Q: The target is the bacterial epoxide hydrolase EphG: MSADTPLAIAQSFLKAMEPLDYDTALKLVAPDCTYINPPPIGAVTGPAGIRAVLEPFFAPTLENEFRILRAAVSGDVVCLERLDRHKLADKWVELPVTGIFEIHDGLITYWRDYFDAATILNQWPRG

The starting binder is a nanobody, numbered sequentially along its chain: QVQLQESGGGLVAAGGSLRLSCAASGNISSIYAMGWYRQAPGKERELVASILRNGSTDYADSVKGRFTISRDNAKNTVYLAMASLKPEDTAVYYCAAFGAIRAYFGGLKAENVNYWGQGTQVTVSS

Backbone model:
Amino acid sequence: MSADTPLAIAQSFLKAMEPLDYDTALKLVAPDCTYINPPPIGAVTGPAGIRAVLEPFFAPTLENEFRILRAAVSGDVVCLERLDRHKLADKWVELPVTGIFEIHDGLITYWRDYFDAATILNQWPRG
Amino acid sequence: QVQLQESGGGLVAAGGSLRLSCAASGNISSIYAMGWYRQAPGKERELVASILRNGSTDYADSVKGRFTISRDNAKNTVYLAMASLKPEDTAVYYCAAFGAIRAYFGGLKAENVNYWGQGTQVTVSS
């Protein structure tokens, strides 16, 4: 755990979030972590801020698959091209995402995702 | 699925007050935002007031200072307190609920509502 690479830390975070295990995932997040999504969500801080964004986002989701397509690492910075898949009651929805993580002292201190909001909006059930 | 049940509509004299209630049932965890819309005869349905999961509220300019939206989380119920009512407030009032995805990326527009109530008539006599 304490000897894990930045890549391993980012992967462990995403892996914990596949079954929506917030408690495990958020232990990997620094208290002052900046988490950024495209507008209008914007930036939030720390595990509580991240949870406040993710819980409503994943409320109808039964499980996730965060499929890593490519990874690039430069020092403490990890870039992951992903296909994020979210299992809803009767289908999977898919969202291409590119995410940037920074890791310091074994904790995520920065997480920014880039994605096209229309792609997920157009797949999302109306109710 | 989420079901929304409105109550509290009726006839009231100009200057009067009403309180609308909207009880939500079903998959409550899927609700990120709730709001009240209204539709007057011959007009499009318009947002009157909204409340987010975090408690943030917003109001149409035409009702600011007169209407208050609030929420009782224990009862999963949203209220619209309407004061200083005007004949122009006469409309069918609809409760609406949004999931996070549509609220975040579509906005709190009628076309992005996930669940609608049946509507309750408010009539303000002059």
């Amino acid at each position: 755990m304490s000897a894990d690479t930045p890549l391993a830390i980012a992967q462990s975070f995403l892996k914990a979030m596949e079954p929506l295990d917030y408690d495990t995932a958020l232990k990997l997040v620094a208290p002052d972590c900046t988490y950024i999504n495209p507008p209008p969500i914007g930036a939030v801080t720390g595990p509580a801020g991240i949870r406040a964004v993710l819980e409503p986002f994943f409320a109808p989701t039964l499980e996730n698959e965060f499929r890593i397509l490519r990874a690039a690492v430069s020092g403490d910075v990890v870039c992951l091209e992903r296909l994020d898949r979210h299992k809803l009651a009767d289908k999977w929805v898919e969202l291409p995402v590119t995410g940037i993580f920074e890791i310091h002292d074994g904790l995520i201190t920065y997480w920014r995702d880039y994605f096209d909001a229309a792609t997920i909006l157009n797949q999302w059930p109306r109710g | 699925q989420v079901q929304l049940q409105e109550s509290g509509g009726g006839l009231v004299a100009a200057g009067g007050s009403l309180r609308l209630s909207c009880a939500a049932s079903g998959n409550i965890s899927s609700i990120y935002a709730m709001g009240w819309y209204r539709q007057a005869p011959g007009k499009e349905r318009e947002l009157v007031a909204s409340i987010l999961r975090n408690g943030s509220t917003d109001y149409a300019d035409s009702v600011k200072g007169r209407f208050t939206i609030s929420r009782d989380n224990a009862k999963n119920t949203v209220y619209l307190a309407m004061a200083s009512l005007k004949p122009e407030d006469t409309a069918v009032y609809y409760c609406a609920a949004f999931g996070a995805i549509r609220a975040y990326f579509g906005g709190l527009k009628a076309e992005n509502v996930n669940y609608w109530g049946q509507g309750t008539q408010v009539t303000v006599s002059s």

A: Every structure and change in binding described here is a prediction, not a measurement.

Q: Does p.Ser29Gly + p.Tyr104Arg reduce binding to the target?

A: Yes, it reduces predicted binding sharply. In the starting binder, our first template, Ser29 in CDR1 only grazes target Ala59, while Tyr104 in CDR3 rests against target Ile41 and Phe57. The mutant cannot be placed reliably on the target. A charged arginine probably suits that hydrophobic patch poorly, though the two replacements cannot be separated.

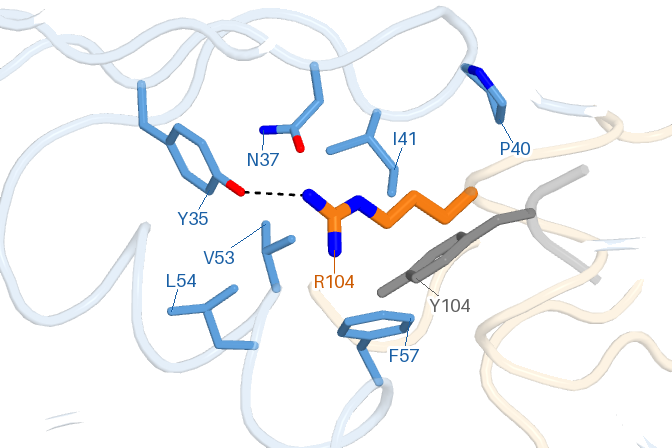
Binder p.Tyr104Arg near target Ile41, Val53 and Phe57, with the old side chain gray, the new one orange and target residues blue. Dashes in these pictures mark polar contacts in a single prediction; the text follows the consensus of the predictions, so the two can differ.

Q: Does the p.Arg53Lys + p.Glu111Asp mutant outperform the template?

A: No, they are predicted to perform alike, so the template stays. Arg53 in CDR2 lies against target Pro56, a contact that lysine does not sustain. In CDR3, Asp111 keeps the hydrogen bond Glu111 makes to target Arg126. That bond uses the binder's backbone, which may explain why a shorter side chain is tolerated.

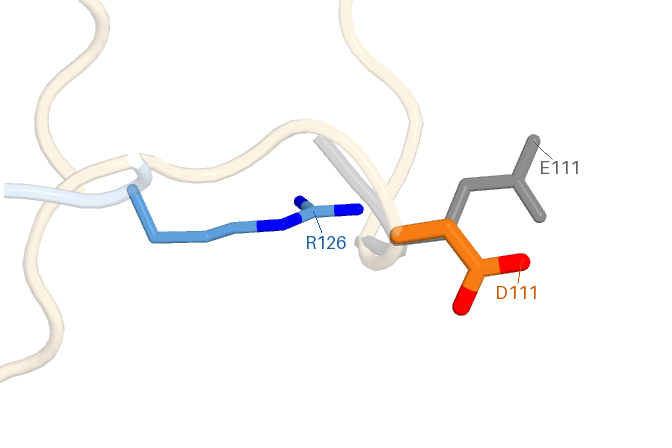
Binder p.Glu111Asp beside target Arg126.

Q: Is binding lost with p.Ser29Tyr + p.Gly106Phe?

A: Yes, predicted binding declines steeply, and no dependable bound arrangement emerges. Binder Ser29 only brushes target Ala59, and Gly106 in CDR3 only brushes target Leu121. Large rings may crowd these spots, or the loop may need glycine's flexibility, but such faint contacts do not settle the cause.

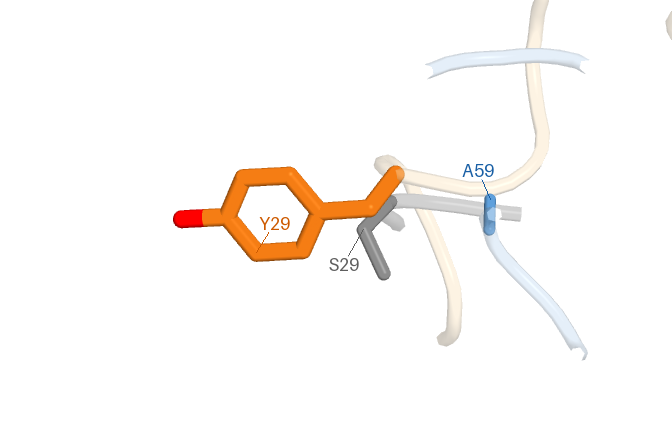
Binder p.Ser29Tyr near target Ala59.

Q: Indicate whether p.Ile101Leu + p.Phe105Trp raises, lowers or preserves binding.

A: It lowers predicted binding greatly. In CDR3, Ile101 sits against target Phe57, Leu121 and Trp124, and Phe105 nestles among target Pro40, Ile41, Phe57, Phe115, Ala117 and Ile120. Both replacements remain hydrophobic, yet the mutant's position becomes uncertain. This suggests that shape matters too, with leucine's different branching, tryptophan's bulk or both spoiling the fit.

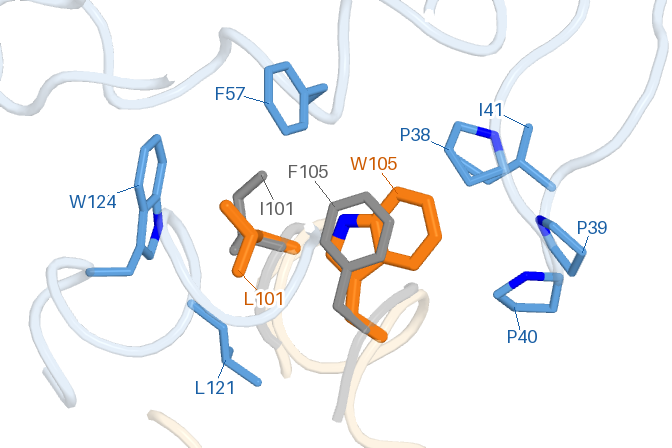
Binder p.Ile101Leu + p.Phe105Trp among target Pro40, Ile41, Phe57, Leu121 and Trp124.

Q: Would the binder bind better or worse after p.Gly99Tyr + p.Arg102Trp?

A: Better, by prediction, and this mutant becomes the template. Both positions are in CDR3. Gly99 has no lasting contact, whereas Tyr99 reaches target Pro60 and Pro125. Arg102 hydrogen-bonds to the backbone of target Leu121 and Trp124 but puts a positive charge near target Arg126. Trp102 gives up those bonds and lies against the same residues without the charge. Added packing and relief of repulsion could both help.

Elsewhere, binder Tyr104 gains a hydrogen bond to the backbone of target Val53, and binder Asn112 gains one to target Arg126. Contact with target Ile120 passes from binder Phe105 to Ile101.

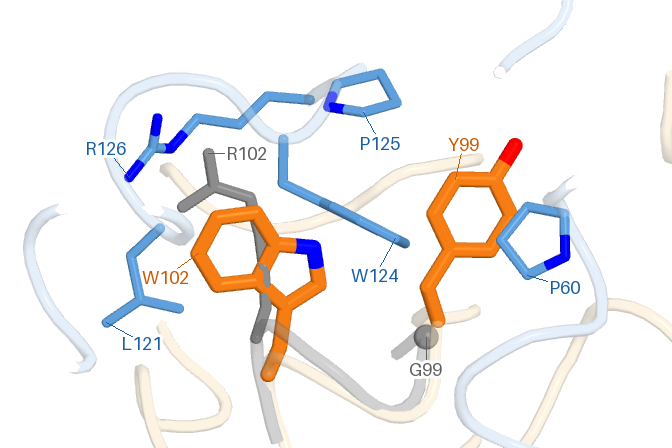
Binder p.Gly99Tyr + p.Arg102Trp with target Pro60, Leu121, Trp124, Pro125 and Arg126.

Q: What's the binding outcome of p.Ala100Arg + p.Ile101Glu?

A: A large predicted reduction, with no trustworthy model of the complex. In the template, Ala100 in CDR3 touches target Pro56, and Ile101 fits against target Phe57, Ile120, Leu121 and Trp124. Burying charges on this nonpolar surface would cost them their surrounding water, a plausible penalty for either replacement.

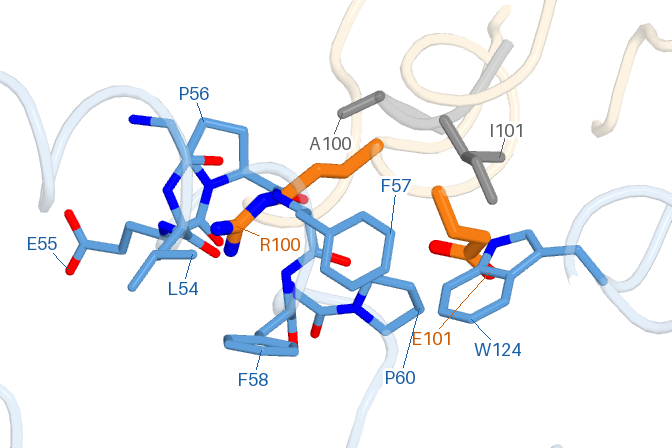
Binder p.Ala100Arg + p.Ile101Glu, laid onto the template's pose, near target Pro56, Phe57 and Trp124.

Q: Does p.Ala100Val reduce binding to the target?

A: Yes, the predicted reduction is severe. Binder Ala100 sets its methyl group against target Pro56, and with valine the binder finds no convincing position. Since valine is uncharged and only modestly larger, there seems to be very little room here.

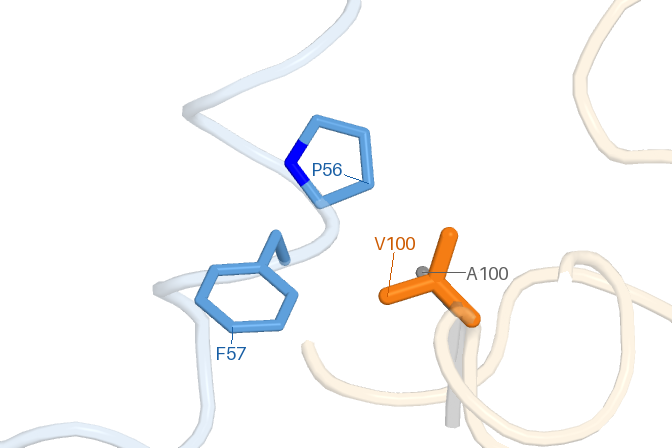
Binder p.Ala100Val beside target Pro56 and Phe57.

Q: Does the p.Tyr104Thr mutant outperform the template?

A: No, it is predicted to underperform. Binder Tyr104 packs against target Ile41, Val53 and Phe57 and hydrogen-bonds to the Val53 backbone. Threonine touches target Pro40, Ile41 and Phe57 but loses Val53, presumably for lack of reach.

Binder Ala100 and Phe105 pick up contact with target Phe57, and binder Trp102 bonds to the backbone of target Pro125. However, hydrogen bonds from binder Asn112 to target Arg126 and from binder Val113 to target Gly127 disappear.

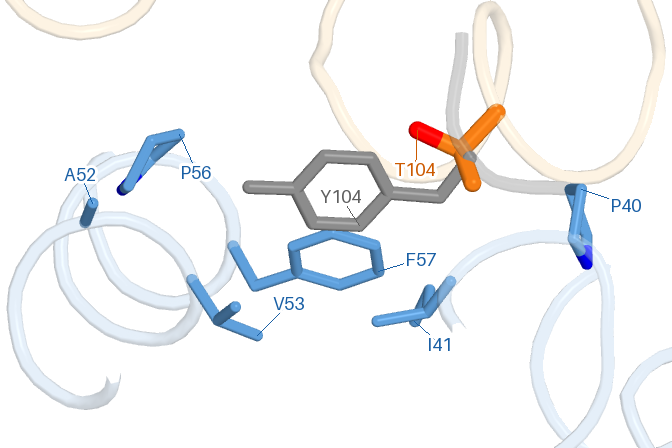
Binder p.Tyr104Thr with target Pro40, Ile41, Val53 and Phe57.

Q: Is binding lost with p.Ile101Tyr?

A: Yes, it falls heavily in the prediction, and the binder's placement becomes unreliable. Binder Ile101 fills the space among target Phe57, Ile120, Leu121 and Trp124. A long, flat ring with a polar tip probably cannot match the fit of a compact, branched side chain.

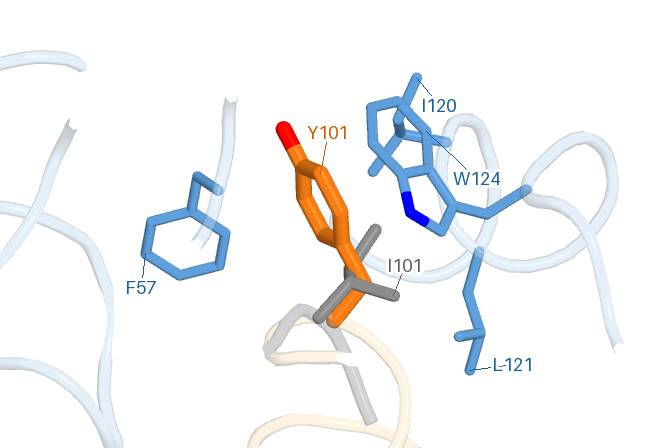
Binder p.Ile101Tyr among target Phe57, Ile120, Leu121 and Trp124.

Q: Indicate whether p.Arg53Asp + p.Trp102Tyr raises, lowers or preserves binding.

A: It lowers predicted binding. Binder Arg53 by now only skims target Pro56, and aspartate makes no stable contact. Tyr102 keeps tryptophan's contacts with target Leu121, Trp124 and Arg126, adding a hydrogen bond to the Trp124 backbone.

Binder Asn114 gains packing and a hydrogen bond with target Arg126, but binder Tyr99 trades target Pro125 for Gly127, and binder Phe105 loses target Pro40 and Leu121. The lost packing may outweigh the new bonds, though neither replacement can be singled out.

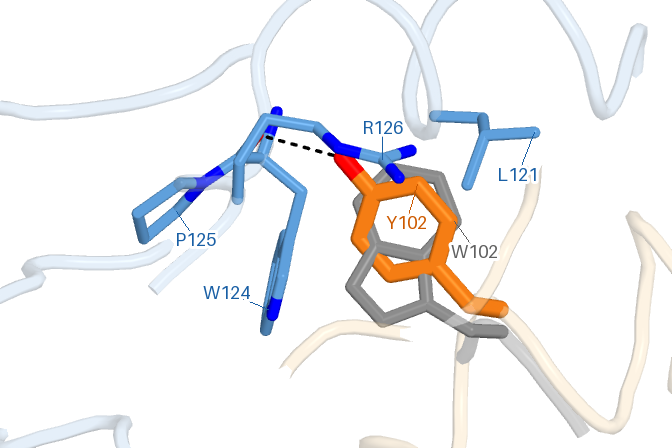
Binder p.Trp102Tyr with target Leu121, Trp124, Pro125 and Arg126.

Q: Would the binder bind better or worse after p.Gly107Gln?

A: Much better, according to the prediction, and this mutant becomes the template. Gly107 in CDR3 has no persistent contact, and glutamine only grazes target Leu121, too little to explain the gain. Replacing a flexible glycine might steady the loop, but that is conjecture.

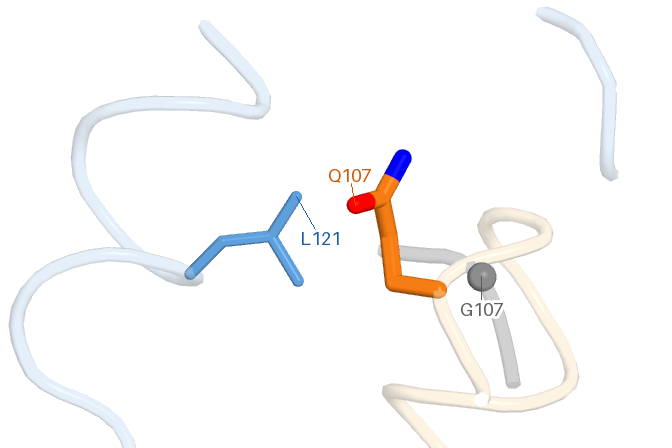
Binder p.Gly107Gln near target Leu121.

Q: What's the binding outcome of p.Ser29Tyr + p.Tyr32Glu?

A: A predicted reduction. In CDR1, Tyr29 brushes target Ala59 just as serine does. Binder Tyr32 rests on target Pro56, which glutamate hardly reaches. Aromatic rings pack well against proline, so losing this one is the likelier cause, although the replacements come together.

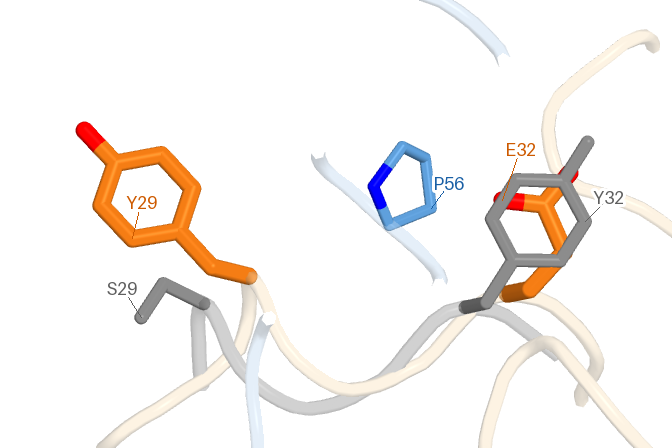
Binder p.Ser29Tyr + p.Tyr32Glu with target Pro56.

Q: Does p.Glu111Arg + p.Asn114Asp reduce binding to the target?

A: Yes, by a wide margin in the prediction. Binder Glu111 now makes only light contact with target Arg126, and arginine brings a like charge close to it. Asn114 in CDR3 hydrogen-bonds to the backbone of target Pro125, whereas aspartate, lacking the amide donor, merely skims target Pro125 and Gly127. Binder Tyr99 also loses target Pro125. Repulsion and the missing bond may both contribute.

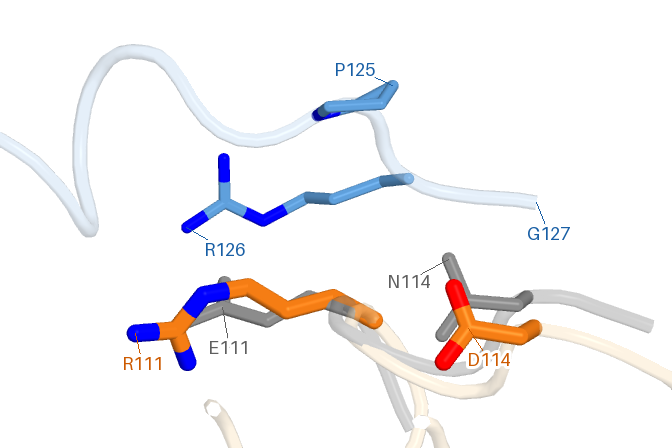
Binder p.Glu111Arg + p.Asn114Asp near target Pro125, Arg126 and Gly127.

Q: Does the p.Tyr99Gly mutant outperform the template?

A: No, it is predicted to underperform badly. Binder Tyr99 lies against target Pro60, Trp124 and Pro125, and glycine holds none of them. This reversal isolates one of the earlier paired replacements and indicates that the current template depends on the tyrosine, probably for its packing against those rings.

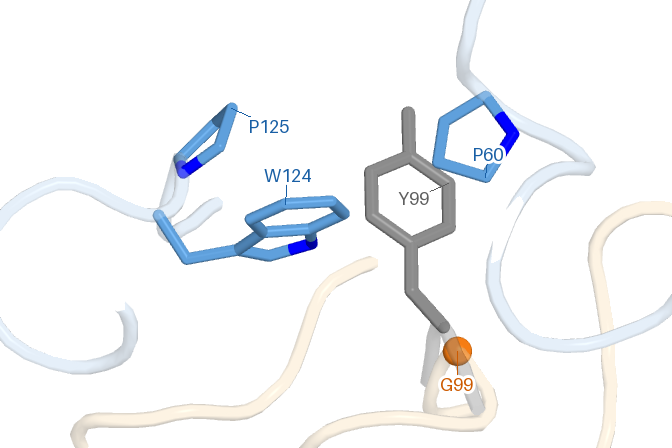
Binder p.Tyr99Gly with target Pro60, Trp124 and Pro125.

Q: Is binding lost with p.Tyr32Phe?

A: No, predicted binding is preserved, and the template is unchanged. Binder Phe32 rests on target Pro56 as tyrosine does. Together with the glutamate mutant, this suggests that the ring is useful and the hydroxyl dispensable.

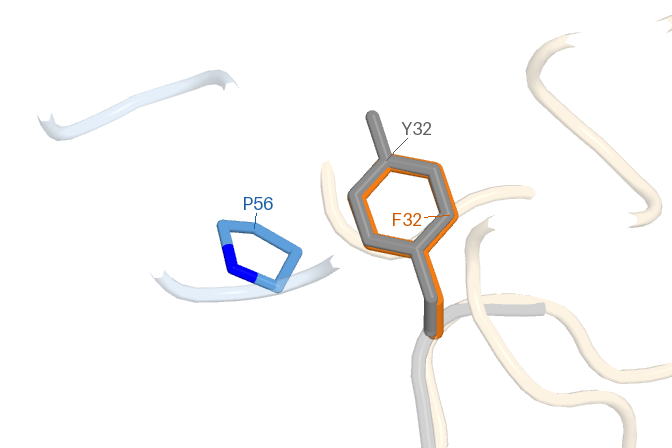
Binder p.Tyr32Phe beside target Pro56.

Q: Indicate whether p.Ile101Tyr raises, lowers or preserves binding in the template that carries Gln107.

A: It again lowers predicted binding greatly, though this time the complex can be modelled. Binder Tyr101 keeps target Phe57 and Trp124 and hydrogen-bonds to the backbone of target Pro125, but loses isoleucine's contacts with target Ile120 and Leu121. The new bond apparently cannot make up for the poorer hydrophobic fit.

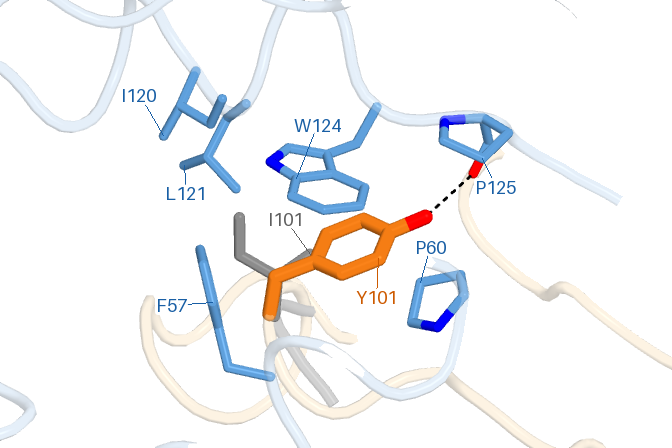
Binder p.Ile101Tyr with target Phe57, Ile120, Leu121, Trp124 and Pro125.

Q: Would the binder bind better or worse after p.Ser30Tyr?

A: Neither, it is expected to be similar, so the template stays. Ser30 in CDR1 scarcely touches target Ala59, while tyrosine packs against target Ala59 and Pro60. The extra contact brings no evident benefit, perhaps because it lies at the edge of the interface.

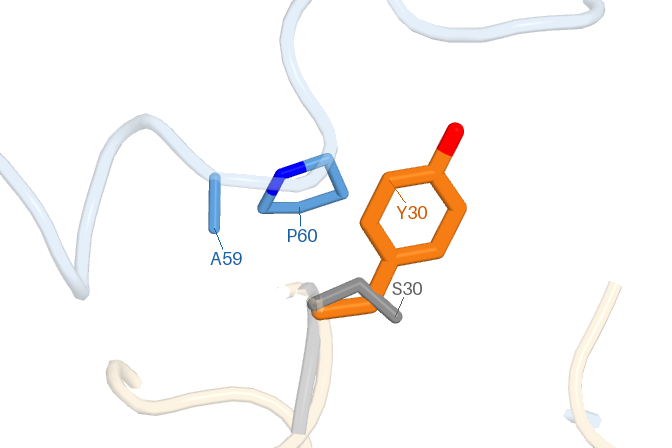
Binder p.Ser30Tyr beside target Ala59 and Pro60.

Q: Which design is best overall?

A: The one carrying p.Gly99Tyr + p.Arg102Trp + p.Gly107Gln, which has a confidently modelled interface and is predicted to bind far better than the starting binder.

Its sequence is: QVQLQESGGGLVAAGGSLRLSCAASGNISSIYAMGWYRQAPGKERELVASILRNGSTDYADSVKGRFTISRDNAKNTVYLAMASLKPEDTAVYYCAAFYAIWAYFGQLKAENVNYWGQGTQVTVSS

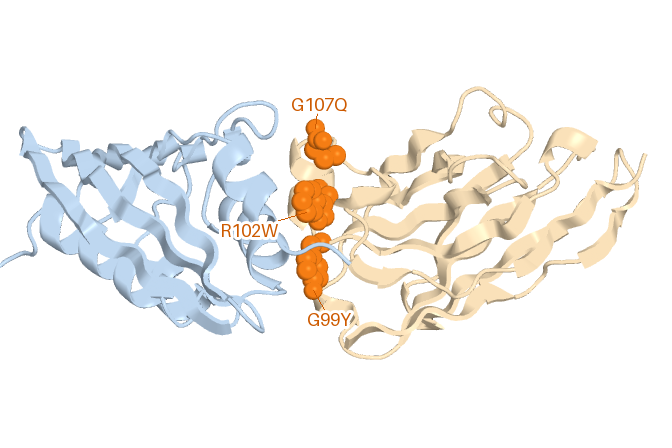
The final complex, with the target pale blue, the binder pale orange and the side chains that differ from the start as orange spheres.

Q: What does this target want from a binder?

A: The predictions favor a closely fitted, largely hydrophobic CDR3. At its core, small Ala100 meets target Pro56, and branched Ile101 fits among target Phe57, Ile120, Leu121 and Trp124.

Aromatic binder residues surround them. Tyr99 covers target Pro60, Trp124 and Pro125, and Trp102 lies on target Leu121, Trp124 and Arg126. Tyr104 spans target Ile41, Val53 and Phe57, while Phe105 meets target Pro40, Ile41, Phe115, Ala117 and Leu121. In CDR1, either tyrosine or phenylalanine at position 32 suits target Pro56.

Binder Asn112, Val113 and Asn114 add hydrogen bonds to target Arg126, Gly127 and Pro125, respectively. Glutamine is strongly favored over glycine at binder position 107, for reasons its contacts leave unexplained.

The predictions argue against added bulk at binder positions 100 and 101, and against removing the rings at 99 and 104. Paired replacements also suggest avoiding charge on the hydrophobic patch and positive charge near target Arg126. Throughout, they favor keeping the core packing over trading it for a new hydrogen bond.